The target is a DUF465 domain-containing protein from Pseudomonadota, possibly a single domain of it: MSEHDAEAETFRLRLEELREEHRDLDAAIDRLAAAPVEDVLLLRRLKKRKLALKDRITALERVVEPGDFA

The starting binder is an antibody Fv: VH: EVQLVESGGGLVQPGGSLRLSCVASGLLFGMYPMSWVRQAPGKGLEWVSAISDIIGETYYSDSVKGRFTISRDSSMNTLYLQMDSLRVEDTAVYFCARPSSLGRGFNRLLFGPLEYWGQGTLVTVSS VL: QSVVTQPPSVSAAPGQKVTISCSGGSFNNDLNYASWYQQLPGTAPKLLIYDNNKRPSGIPDRFSGSKSGTSATLDITGLQTGDEADYYCGTWDLRLDRGVFGGGTKLTVL

This is the structural model for those sequences.
Amino acid sequence: MSEHDAEAETFRLRLEELREEHRDLDAAIDRLAAAPVEDVLLLRRLKKRKLALKDRITALERVVEPGDFA
Amino acid sequence: EVQLVESGGGLVQPGGSLRLSCVASGLLFGMYPMSWVRQAPGKGLEWVSAISDIIGETYYSDSVKGRFTISRDSSMNTLYLQMDSLRVEDTAVYFCARPSSLGRGFNRLLFGPLEYWGQGTLVTVSS
Amino acid sequence: QSVVTQPPSVSAAPGQKVTISCSGGSFNNDLNYASWYQQLPGTAPKLLIYDNNKRPSGIPDRFSGSKSGTSATLDITGLQTGDEADYYCGTWDLRLDRGVFGGGTKLTVL
């Protein structure tokens, strides 16, 4: 396996990890938003983190799966 | 295959400065968050600082905030901890650590369980 | 220092079971998942348990974890002399936006 193939596989594995984290974070936000006592500040921080995580996923997708977004 | 090697520890007087390095071998470590964890002699583990896998997100314990700065150079696979205004209470072995990508659903947050650890570097702050 | 507490020491004979507790406000949030670390003398910590109750590959099933209420627990069954070590619980506290470790528990195998 070439060094480039090993790097591509590493990025692909990391991309799948980030997608799982995004799904878990999304579910956590939904649970906290549904709680009887809403923690507004924590929810705001987690939503900001979710956006940052999505930006990282998008950036890594361009490296691993360089498809057309248009 | 992930290996972490810390360096830069030593003896320093109170008020002095040191810069710790953690060199990661293998894969591009800029893809993962990293932490510094310290352990004073005969004491327990204390989380010190963390840096996200993308530029701009850093975190510090209250005991070091304002005195320590975490950074990294992904082109050199190196994590840094700049320690300024050192106090006797900062005397410890300093470990760098990286979270694991353990299985589906195990990582709820960016700073998940710390699977990979270096062997540590000793910082002694003494007058 | 720590918002999470552990007993400072526990002991038991080989073959027996020990339970190490870890309690505090950091576990009040269901999203602050517990991890457990073993530290043999003179070595770096080793991850034993993640996500409250899951084991990394290579960790035998006589190590198990759980979390309920404000408390996390590590159970070690079939105790061996090689299990003599310090044990730490840890989590990322979402409210504090920081890592948290318990104070550690020294396990002595008699």
């Amino acid at each position: 396996m070439s060094e480039h193939d090993a790097e591509a596989e590493t990025f692909r594995l990391r991309l799948e990890e980030l997608r799982e984290e995004h799904r878990d974070l999304d579910a956590a936000i939904d649970r906290l938003a549904a709680a009887p006592v809403e923690d507004v500040l924590l929810l705001r921080r987690l939503k900001k983190r979710k956006l940052a995580l999505k930006d990282r996923i998008t950036a890594l997708e361009r490296v691993v799966e360089p498809g057309d977004f248009a | 295959e992930v290996q972490l090697v810390e360096s830069g520890g030593g003896l320093v007087q109170p008020g002095g400065s040191l810069r710790l390095s953690c060199v990661a071998s293998g894969l591009l470590f800029g893809m993962y968050p990293m932490s510094w964890v310290r352990q004073a002699p005969g004491k327990g583990l204390e989380w010190v600082s963390a840096i996200s896998d993308i530029i701009g997100e850093t975190y510090y314990s209250d005991s070091v905030k304002g005195r320590f700065t975490i950074s990294r150079d992904s082109s050199m696979n190196t994590l840094y901890l700049q320690m300024d205004s050192l106090r006797v209470e900062d005397t410890a072995v300093y470990f760098c650590a990286r979270p694991s990508s353990l299985g589906r659903g195990f990582n709820r947050l960016l700073f998940g369980p710390l699977e990979y650890w270096g062997q540590g570097t000793l910082v002694t702050v003494s007058s | 220092q720590s918002v999470v507490t552990q007993p400072p020491s526990v002991s038991a004979a080989p073959g027996q079971k020990v339970t190490i507790s870890c309690s505090g406000g950091s576990f009040n949030n269901d999203l602050n998942y517990a991890s457990w670390y073993q530290q043999l003398p003179g070595t770096a910590p080793k991850l034993l348990i993640y996500d409250n109750n899951k084991r990394p590959s290579g960790i035998p099933d006589r190590f198990s974890g759980s979390k309920s209420g404000t408390s996390a627990t590590l159970d070690i069954t079939g105790l061996q002399t090689g299990d003599e070590a310090d044990y730490y619980c840890g989590t990322w506290d979402l409210r504090l936006d920081r890592g948290v470790f318990g104070g550690g528990t020294k396990l002595t195998v008699l």

The site is largely helical and highly charged. In the starting design, the heavy chain reaches Thr10, Phe11, Arg14, Glu17, Arg49 and Arg56, while the light chain meets Ala28, Arg31, Leu32, Asp39, Arg45 and Arg49. Binder residues carry H: or L:, target residues have no prefix, and numbering is sequential along each chain. All structures and binding effects here are computed, not measured.

The first candidate combines H:S52N, H:I54V and H:R108K. H:Ile54 grazes Arg56, and the other replaced residues have no steady contact. Predicted binding is stronger, making this the best design so far. H:Val54 packs on Arg56, H:Lys108 brushes Glu21, and H:Ile55 settles against Arg49, Ala52 and Leu53. This nonpolar packing apparently outweighs H:Asp53's lost salt bridges to Arg14 and Arg56.

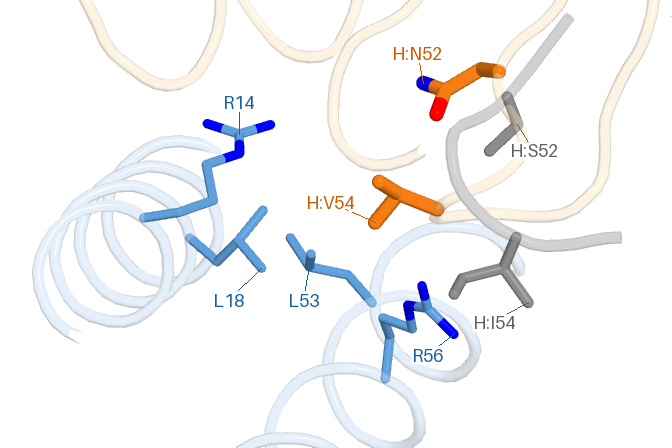
H:I54V and H:S52N near Arg14, Leu18, Leu53 and Arg56, with old side chains gray, new ones orange and target residues blue. Each close-up shows one of several predicted models, with close polar atoms joined by dashes; the text goes by what most predictions agree on, which may be fewer bonds.

H:I55T, H:F106N and L:D97N alter the H:Ile55 packing, the ring lying on Asp24, Leu25 and Ala28, and the salt bridges to Arg45 and Arg49, respectively. The candidate comes out behind in the prediction. All three replacements make only glancing contact, suggesting that small, neutral polar groups supply neither the necessary bulk nor the charge.

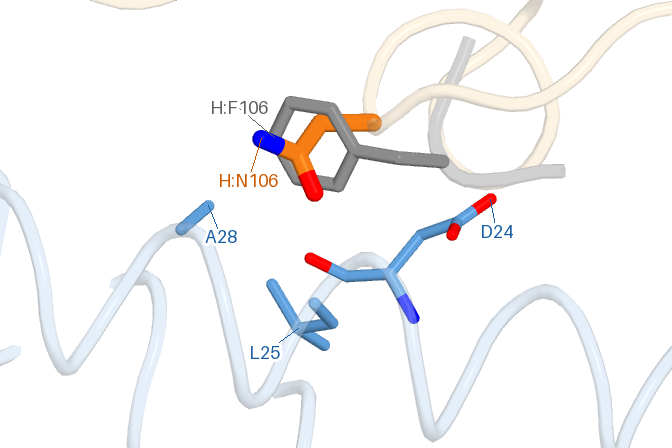
H:F106N with Asp24, Leu25 and Ala28.

Next come H:G105N, L:D30S, L:L31F and L:R95S. H:Gly105 hydrogen-bonds through its backbone to Asp24, L:Asp30 pairs with Arg31, L:Leu31 covers Ala28 and Leu32, and L:Arg95 engages Asp39 and Arg45. Predicted binding is essentially unchanged. These polar links fade, while L:Phe31 adds packing on Arg31. Either the links contribute little or the ring compensates.

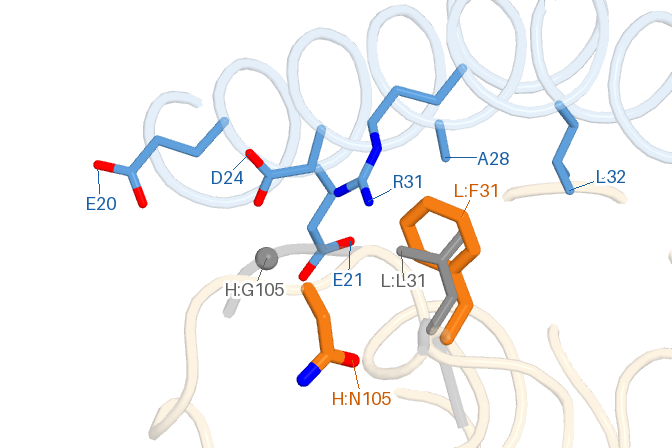
L:L31F and H:G105N with Asp24, Ala28, Arg31 and Leu32.

H:Y32L, H:R104H, L:D30W and L:R95K replace a tyrosine that packs on Arg14 and hydrogen-bonds to Glu17, along with the salt-bridge partners of Asp24, Arg31 and Asp39. The prediction stays level. H:Leu32 loses the hydrogen bond, but H:His104 packs on Asp24, L:Trp30 covers Ala28, Arg31 and Leu32, and L:Lys95 preserves the arginine's links. New packing may offset the lost polar contacts.

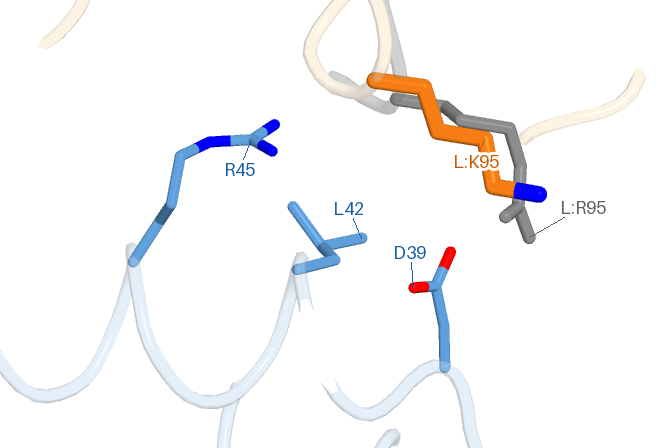
L:R95K with Asp39, Leu42 and Arg45.

Another candidate carries H:M31E, H:V54I, H:I55L and H:K108R. H:Met31 rests on Arg14 and Leu60, H:Val54 and H:Ile55 cover the stretch from Arg49 to Arg56, and H:Lys108 skims Glu21. Expected affinity is similar. H:Glu31 pairs with Arg56, H:Arg108 pairs with Glu20 and Glu21, and H:Ile54 reaches Leu18 and Leu53. However, H:Leu55 retains only Arg49 and the Leu60 contact disappears, so gains and losses may cancel.

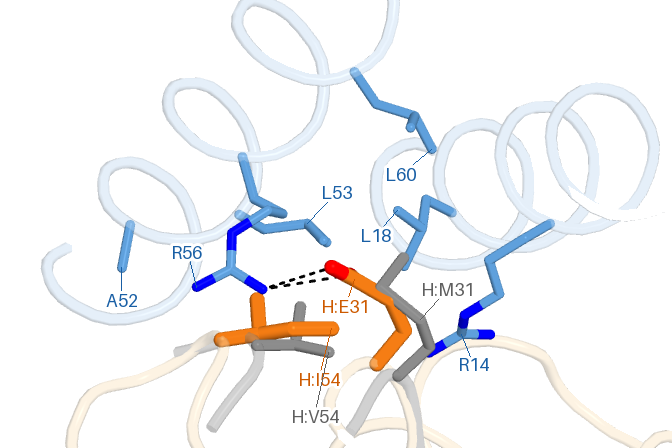
H:M31E and H:V54I with Arg14, Leu18, Leu53, Arg56 and Leu60.

H:M31E, H:V54I and H:K108R then appear with H:N107I, which replaces a residue without steady contact. Predicted binding again holds level. The same salt bridges form and H:Ile107 stays unengaged, while H:Ile54 takes over Leu53 from H:Ile55. The larger residue at H:54 seems mainly to redistribute packing.

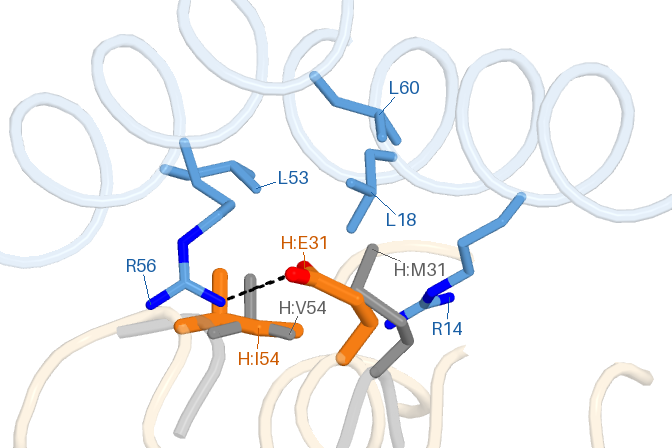
H:M31E and H:V54I with Arg14, Leu53, Arg56 and Leu60.

H:L28Q, H:Y32F, H:Y59H and L:D97S change a leucine lying on Thr10, Phe11 and Arg14, the hydrogen-bond partner of Glu17, a tyrosine grazing Arg49, and the aspartate bridging Arg45 and Arg49. Together they are predicted to diminish binding sharply. H:Gln28 loses Arg14, H:Phe32 lacks the bonding hydroxyl, and L:Ser97 offers only a hydrogen bond to Arg45. Since H:Y32L was tolerated earlier, H:28 and L:97 are the likelier causes.

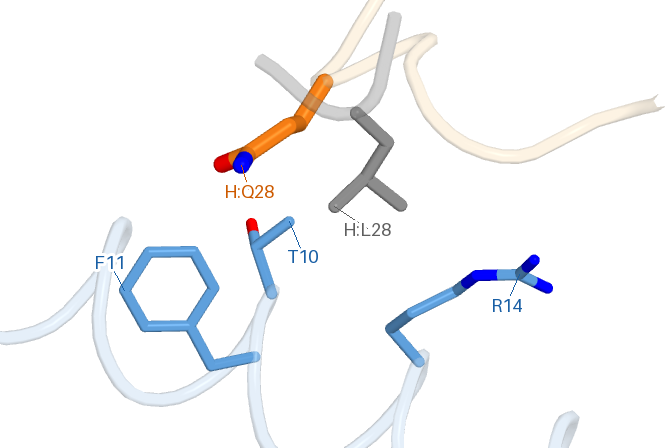
H:L28Q with Thr10, Phe11 and Arg14.

With H:L28R, H:L109W and H:L110M, the same leucine is replaced alongside residues that pack on Glu21 and brush Arg49. Predicted binding is weaker. H:Trp109 adds Leu25 and H:Met110 remains marginal, but H:Arg28 keeps only Phe11, and H:Leu27 leaves Glu7. A positive charge probably suits the neighborhood of Arg14 less than leucine does.

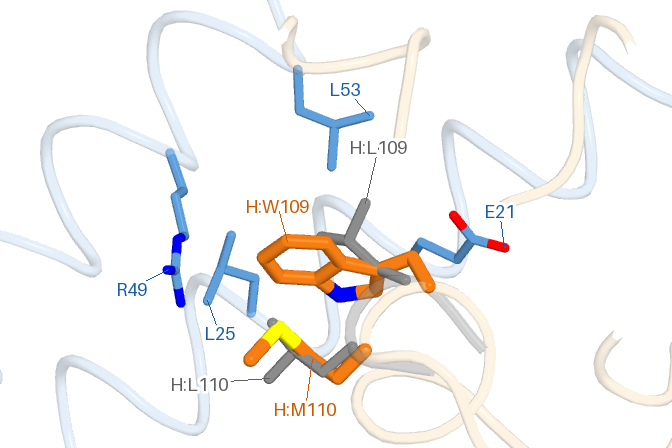
H:L109W and H:L110M with Glu21, Leu25, Arg49 and Leu53.

H:I55V, H:R104Y, H:F106L and L:D97Q affect the packing around Ala52, the salt bridge to Asp24, the ring over Leu25 and the bridges to Arg45 and Arg49. This candidate comes out far behind in the prediction. H:Val55 and H:Tyr104 hardly reach the target, and H:Leu106 touches Leu25 and Leu46 but leaves Asp24 and Ala28. Neutral L:Gln97 holds only Arg45, and H:Glu57 also releases Arg49. Losing both acidic partners of Arg49 plausibly compounds the poorer packing.

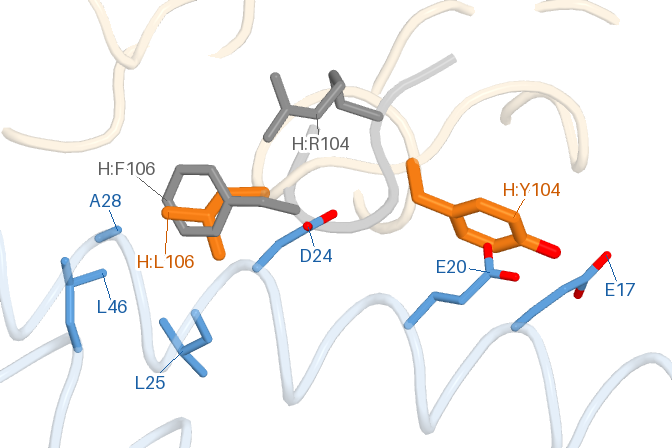
H:F106L and H:R104Y with Asp24, Leu25, Ala28 and Leu46.

The next set is H:S101K, H:G105P and L:D30N, at residues that graze Glu17, hydrogen-bond to Asp24 and pair with Arg31. Predicted affinity is about the same. H:Lys101 forms no salt bridge, H:Pro105 trades the hydrogen bond for packing on Glu20, Glu21 and Asp24, and L:Asn30 disengages. The Arg31 bridge again looks dispensable.

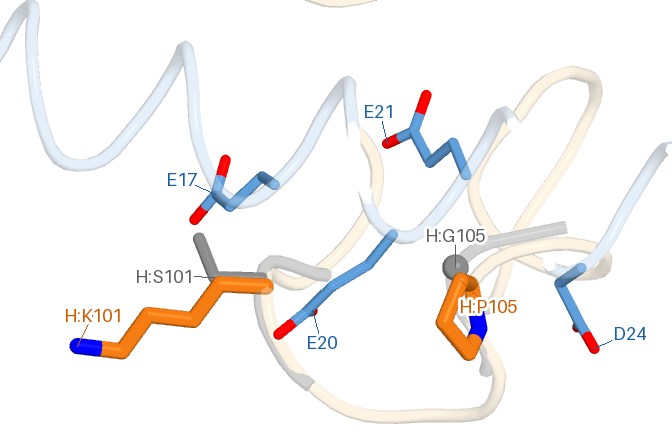
H:G105P and H:S101K with Glu17, Glu20, Glu21 and Asp24.

H:L27S, H:M31R and H:G105R replace residues touching Glu7 and Thr10, Arg14 and Leu60, and Asp24, respectively. They are expected to reduce affinity. H:Ser27 loses contact, H:Arg31 sits near the like-charged Arg56, and H:Arg105 only skims Asp24. H:Leu28 also lets go, suggesting that repulsion and lost packing loosen CDR-H1 as a whole.

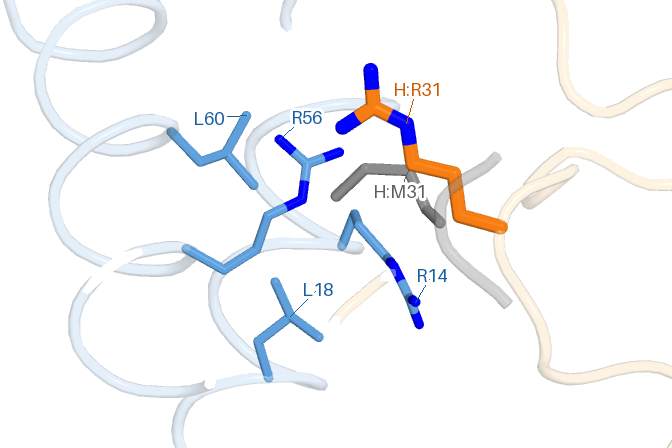
H:M31R with Arg14, Leu18, Arg56 and Leu60.

In H:G105E, H:F106Y and L:L94R, the heavy-chain sites both hydrogen-bond to Asp24, while L:Leu94 packs on Leu42 and Leu46 and bonds through its backbone to Arg45. Predicted binding is weaker. The binder shifts, H:Glu105 and H:Tyr106 disengage, and L:Arg94 pairs with Asp24 close to the like-charged Arg31. Placing charges beside an acidic patch and on a leucine patch may drive the displacement.

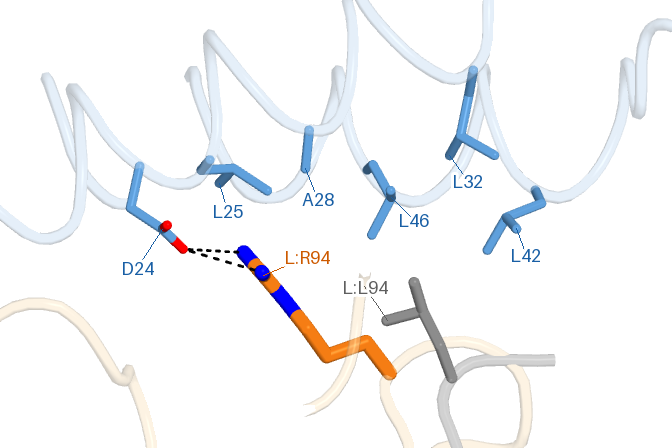
L:L94R with Asp24, Leu42 and Leu46.

H:P99I, H:S101V, H:K108R and L:N28G follow. H:Ser101 and H:Lys108 lightly touch Glu17 and Glu21, and the others have no steady contact. The combination is predicted to boost binding and becomes the best design so far. H:Val101 packs on Glu17, while H:Arg108 pairs with Glu20 and Glu21 and hydrogen-bonds to the Glu17 backbone. Arginine suits this acidic patch, but it brought no net gain in earlier combinations, so its companions may help position it.

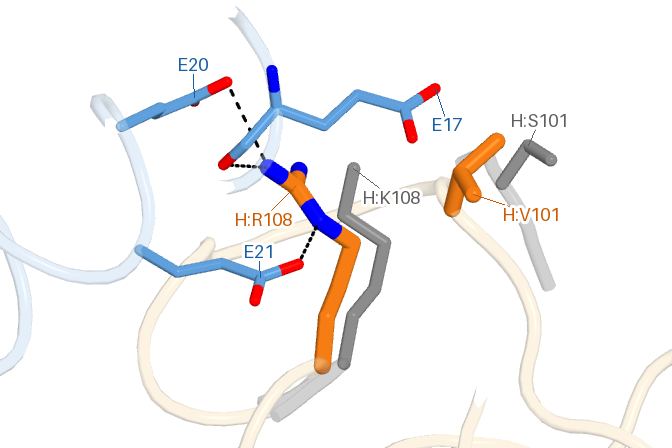
H:K108R and H:S101V with Glu17, Glu20 and Glu21.

On this background, H:M31E, H:Y32S, H:P33V and H:R104G change three residues around Arg14 and the arginine paired with Asp24. The candidate falls behind in the prediction. H:Glu31 bridges to Arg56, but the other replacements make no steady contact, and H:Leu27 and H:Leu28 lose packing. The new bridge apparently cannot repay a loosened CDR-H1.

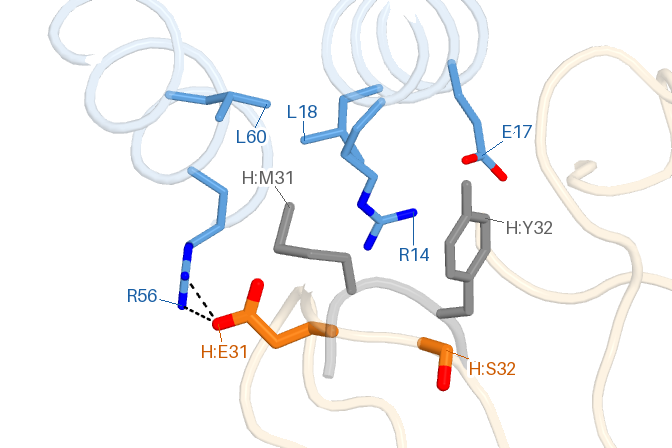
H:M31E and H:Y32S with Arg14, Glu17 and Arg56.

H:E57S, H:G105R and H:R108Y alter the salt bridge to Arg49, a backbone bond to Asp24 and the arginine network at Glu17, Glu20 and Glu21. Predicted binding weakens. H:Ser57 disengages and H:Tyr108 merely packs on Glu21. H:Arg105 picks up Glu20, probably too little to replace the lost charge pairs.

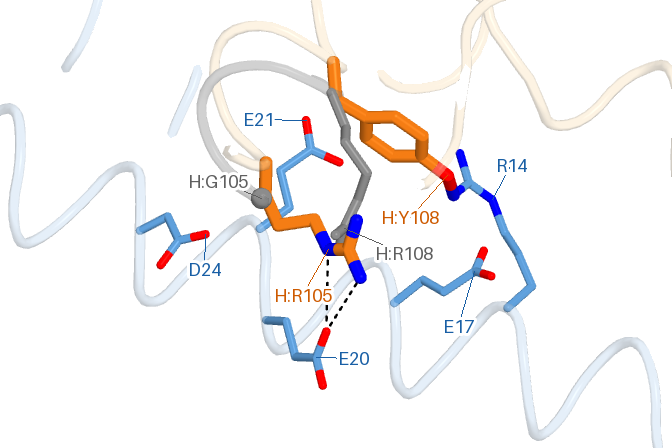
H:R108Y and H:G105R with Glu17, Glu20, Glu21 and Asp24.

H:M31E, H:P33V and H:V54I replace residues that pack on Arg14 and Arg56, graze Arg14, and pack on Leu18 and Arg56, respectively. They are expected to reduce affinity. H:Ile54 keeps the valine's contacts and H:Glu31 pairs with Arg56, but H:Leu28 again leaves Phe11 and Arg14. H:M31E and H:V54I were tolerated together on the earlier background, which implicates the proline, perhaps as a brace for the loop.

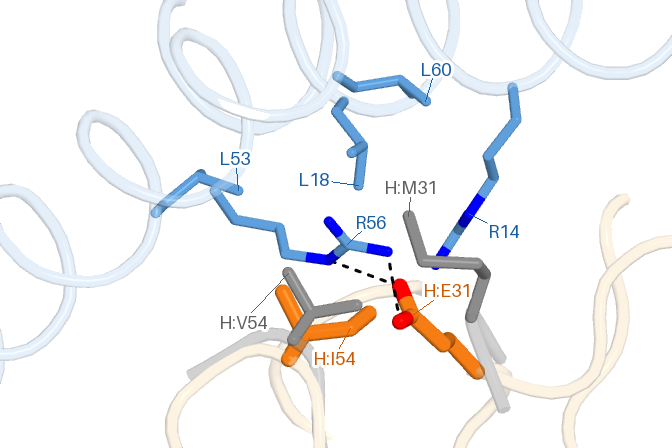
H:V54I and H:M31E with Arg14, Leu18 and Arg56.

H:L28P, H:F106L, H:L109S and L:D97Y change the packing around Phe11, both residues covering Leu25, and the bridges to Arg45 and Arg49. Predicted binding is much weaker. H:Pro28 retains only Thr10, H:Leu106 only Leu25, and L:Tyr97 only packing on Arg45. H:Ser109 hydrogen-bonds to Glu21 and Arg49 but abandons Leu25 and Leu53. Nonpolar cover and charge pairing are lost together, which likely explains the size of the drop.

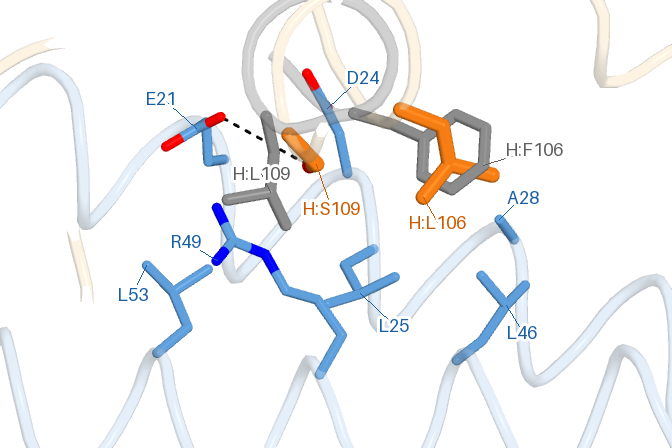
H:F106L and H:L109S with Glu21, Leu25, Arg49 and Leu53.

H:F106V, H:L110Y, L:N29G and L:L31F replace the ring spanning Asp24 to Leu46, a leucine on Arg49, an asparagine without steady contact, and the leucine on Ala28 and Leu32. The prediction shows little change. H:Val106 makes only faint contact, but H:Tyr110 adds a hydrogen bond to Arg49 and L:Phe31 extends onto Arg31. These gains may compensate for the missing ring.

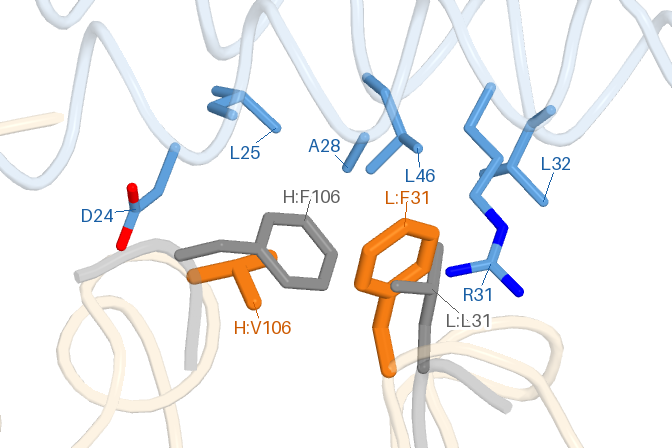
L:L31F and H:F106V with Asp24, Leu25, Ala28, Arg31 and Leu32.

The best design overall carries H:S52N, H:I54V, H:P99I, H:S101V and L:N28G, with H:108 restored to arginine. It has a confidently modelled interface and comes out far ahead of the start in the prediction: VH: EVQLVESGGGLVQPGGSLRLSCVASGLLFGMYPMSWVRQAPGKGLEWVSAINDVIGETYYSDSVKGRFTISRDSSMNTLYLQMDSLRVEDTAVYFCARISVLGRGFNRLLFGPLEYWGQGTLVTVSS VL: QSVVTQPPSVSAAPGQKVTISCSGGSFGNDLNYASWYQQLPGTAPKLLIYDNNKRPSGIPDRFSGSKSGTSATLDITGLQTGDEADYYCGTWDLRLDRGVFGGGTKLTVL

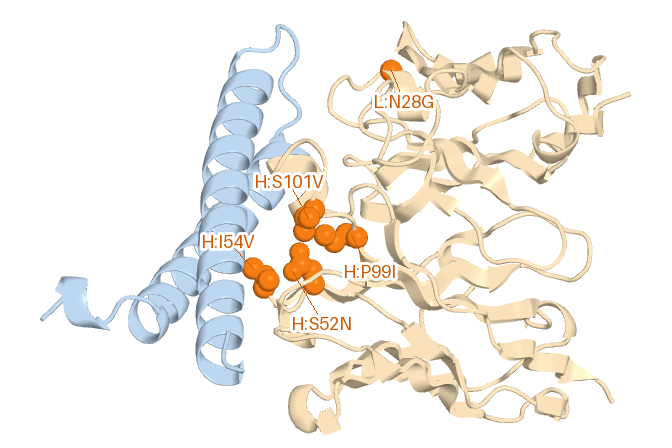
The final complex, with the target pale blue, the binder pale orange and side chains that differ from the start as orange spheres.

Because the substitutions were tested in groups, the preferences at individual positions are inferences. The predictions favor nonpolar cover for the exposed helices: H:Leu27 and H:Leu28 around Thr10 and Phe11, H:Val54 and H:Ile55 around Leu18, Ala52 and Leu53, H:Phe106 and H:Leu109 over Leu25, and L:Leu94 on Leu42. They also favor complementary charge, with L:Asp97 and H:Glu57 facing the Arg45 and Arg49 patch, and H:Arg108, beside H:Val101, facing Glu17, Glu20 and Glu21. The light-chain salt bridges to Arg31 and Asp39 appear more expendable, and L:31 accepts an aromatic ring.

The predictions disfavor removing the charge at L:97 or the leucine at H:28, as every such candidate falls behind. Also best avoided are smaller residues at H:55, positive charge at H:31 or L:94, charged residues at H:105, replacement of H:Pro33, and loss of H:Phe106 without compensating contacts elsewhere.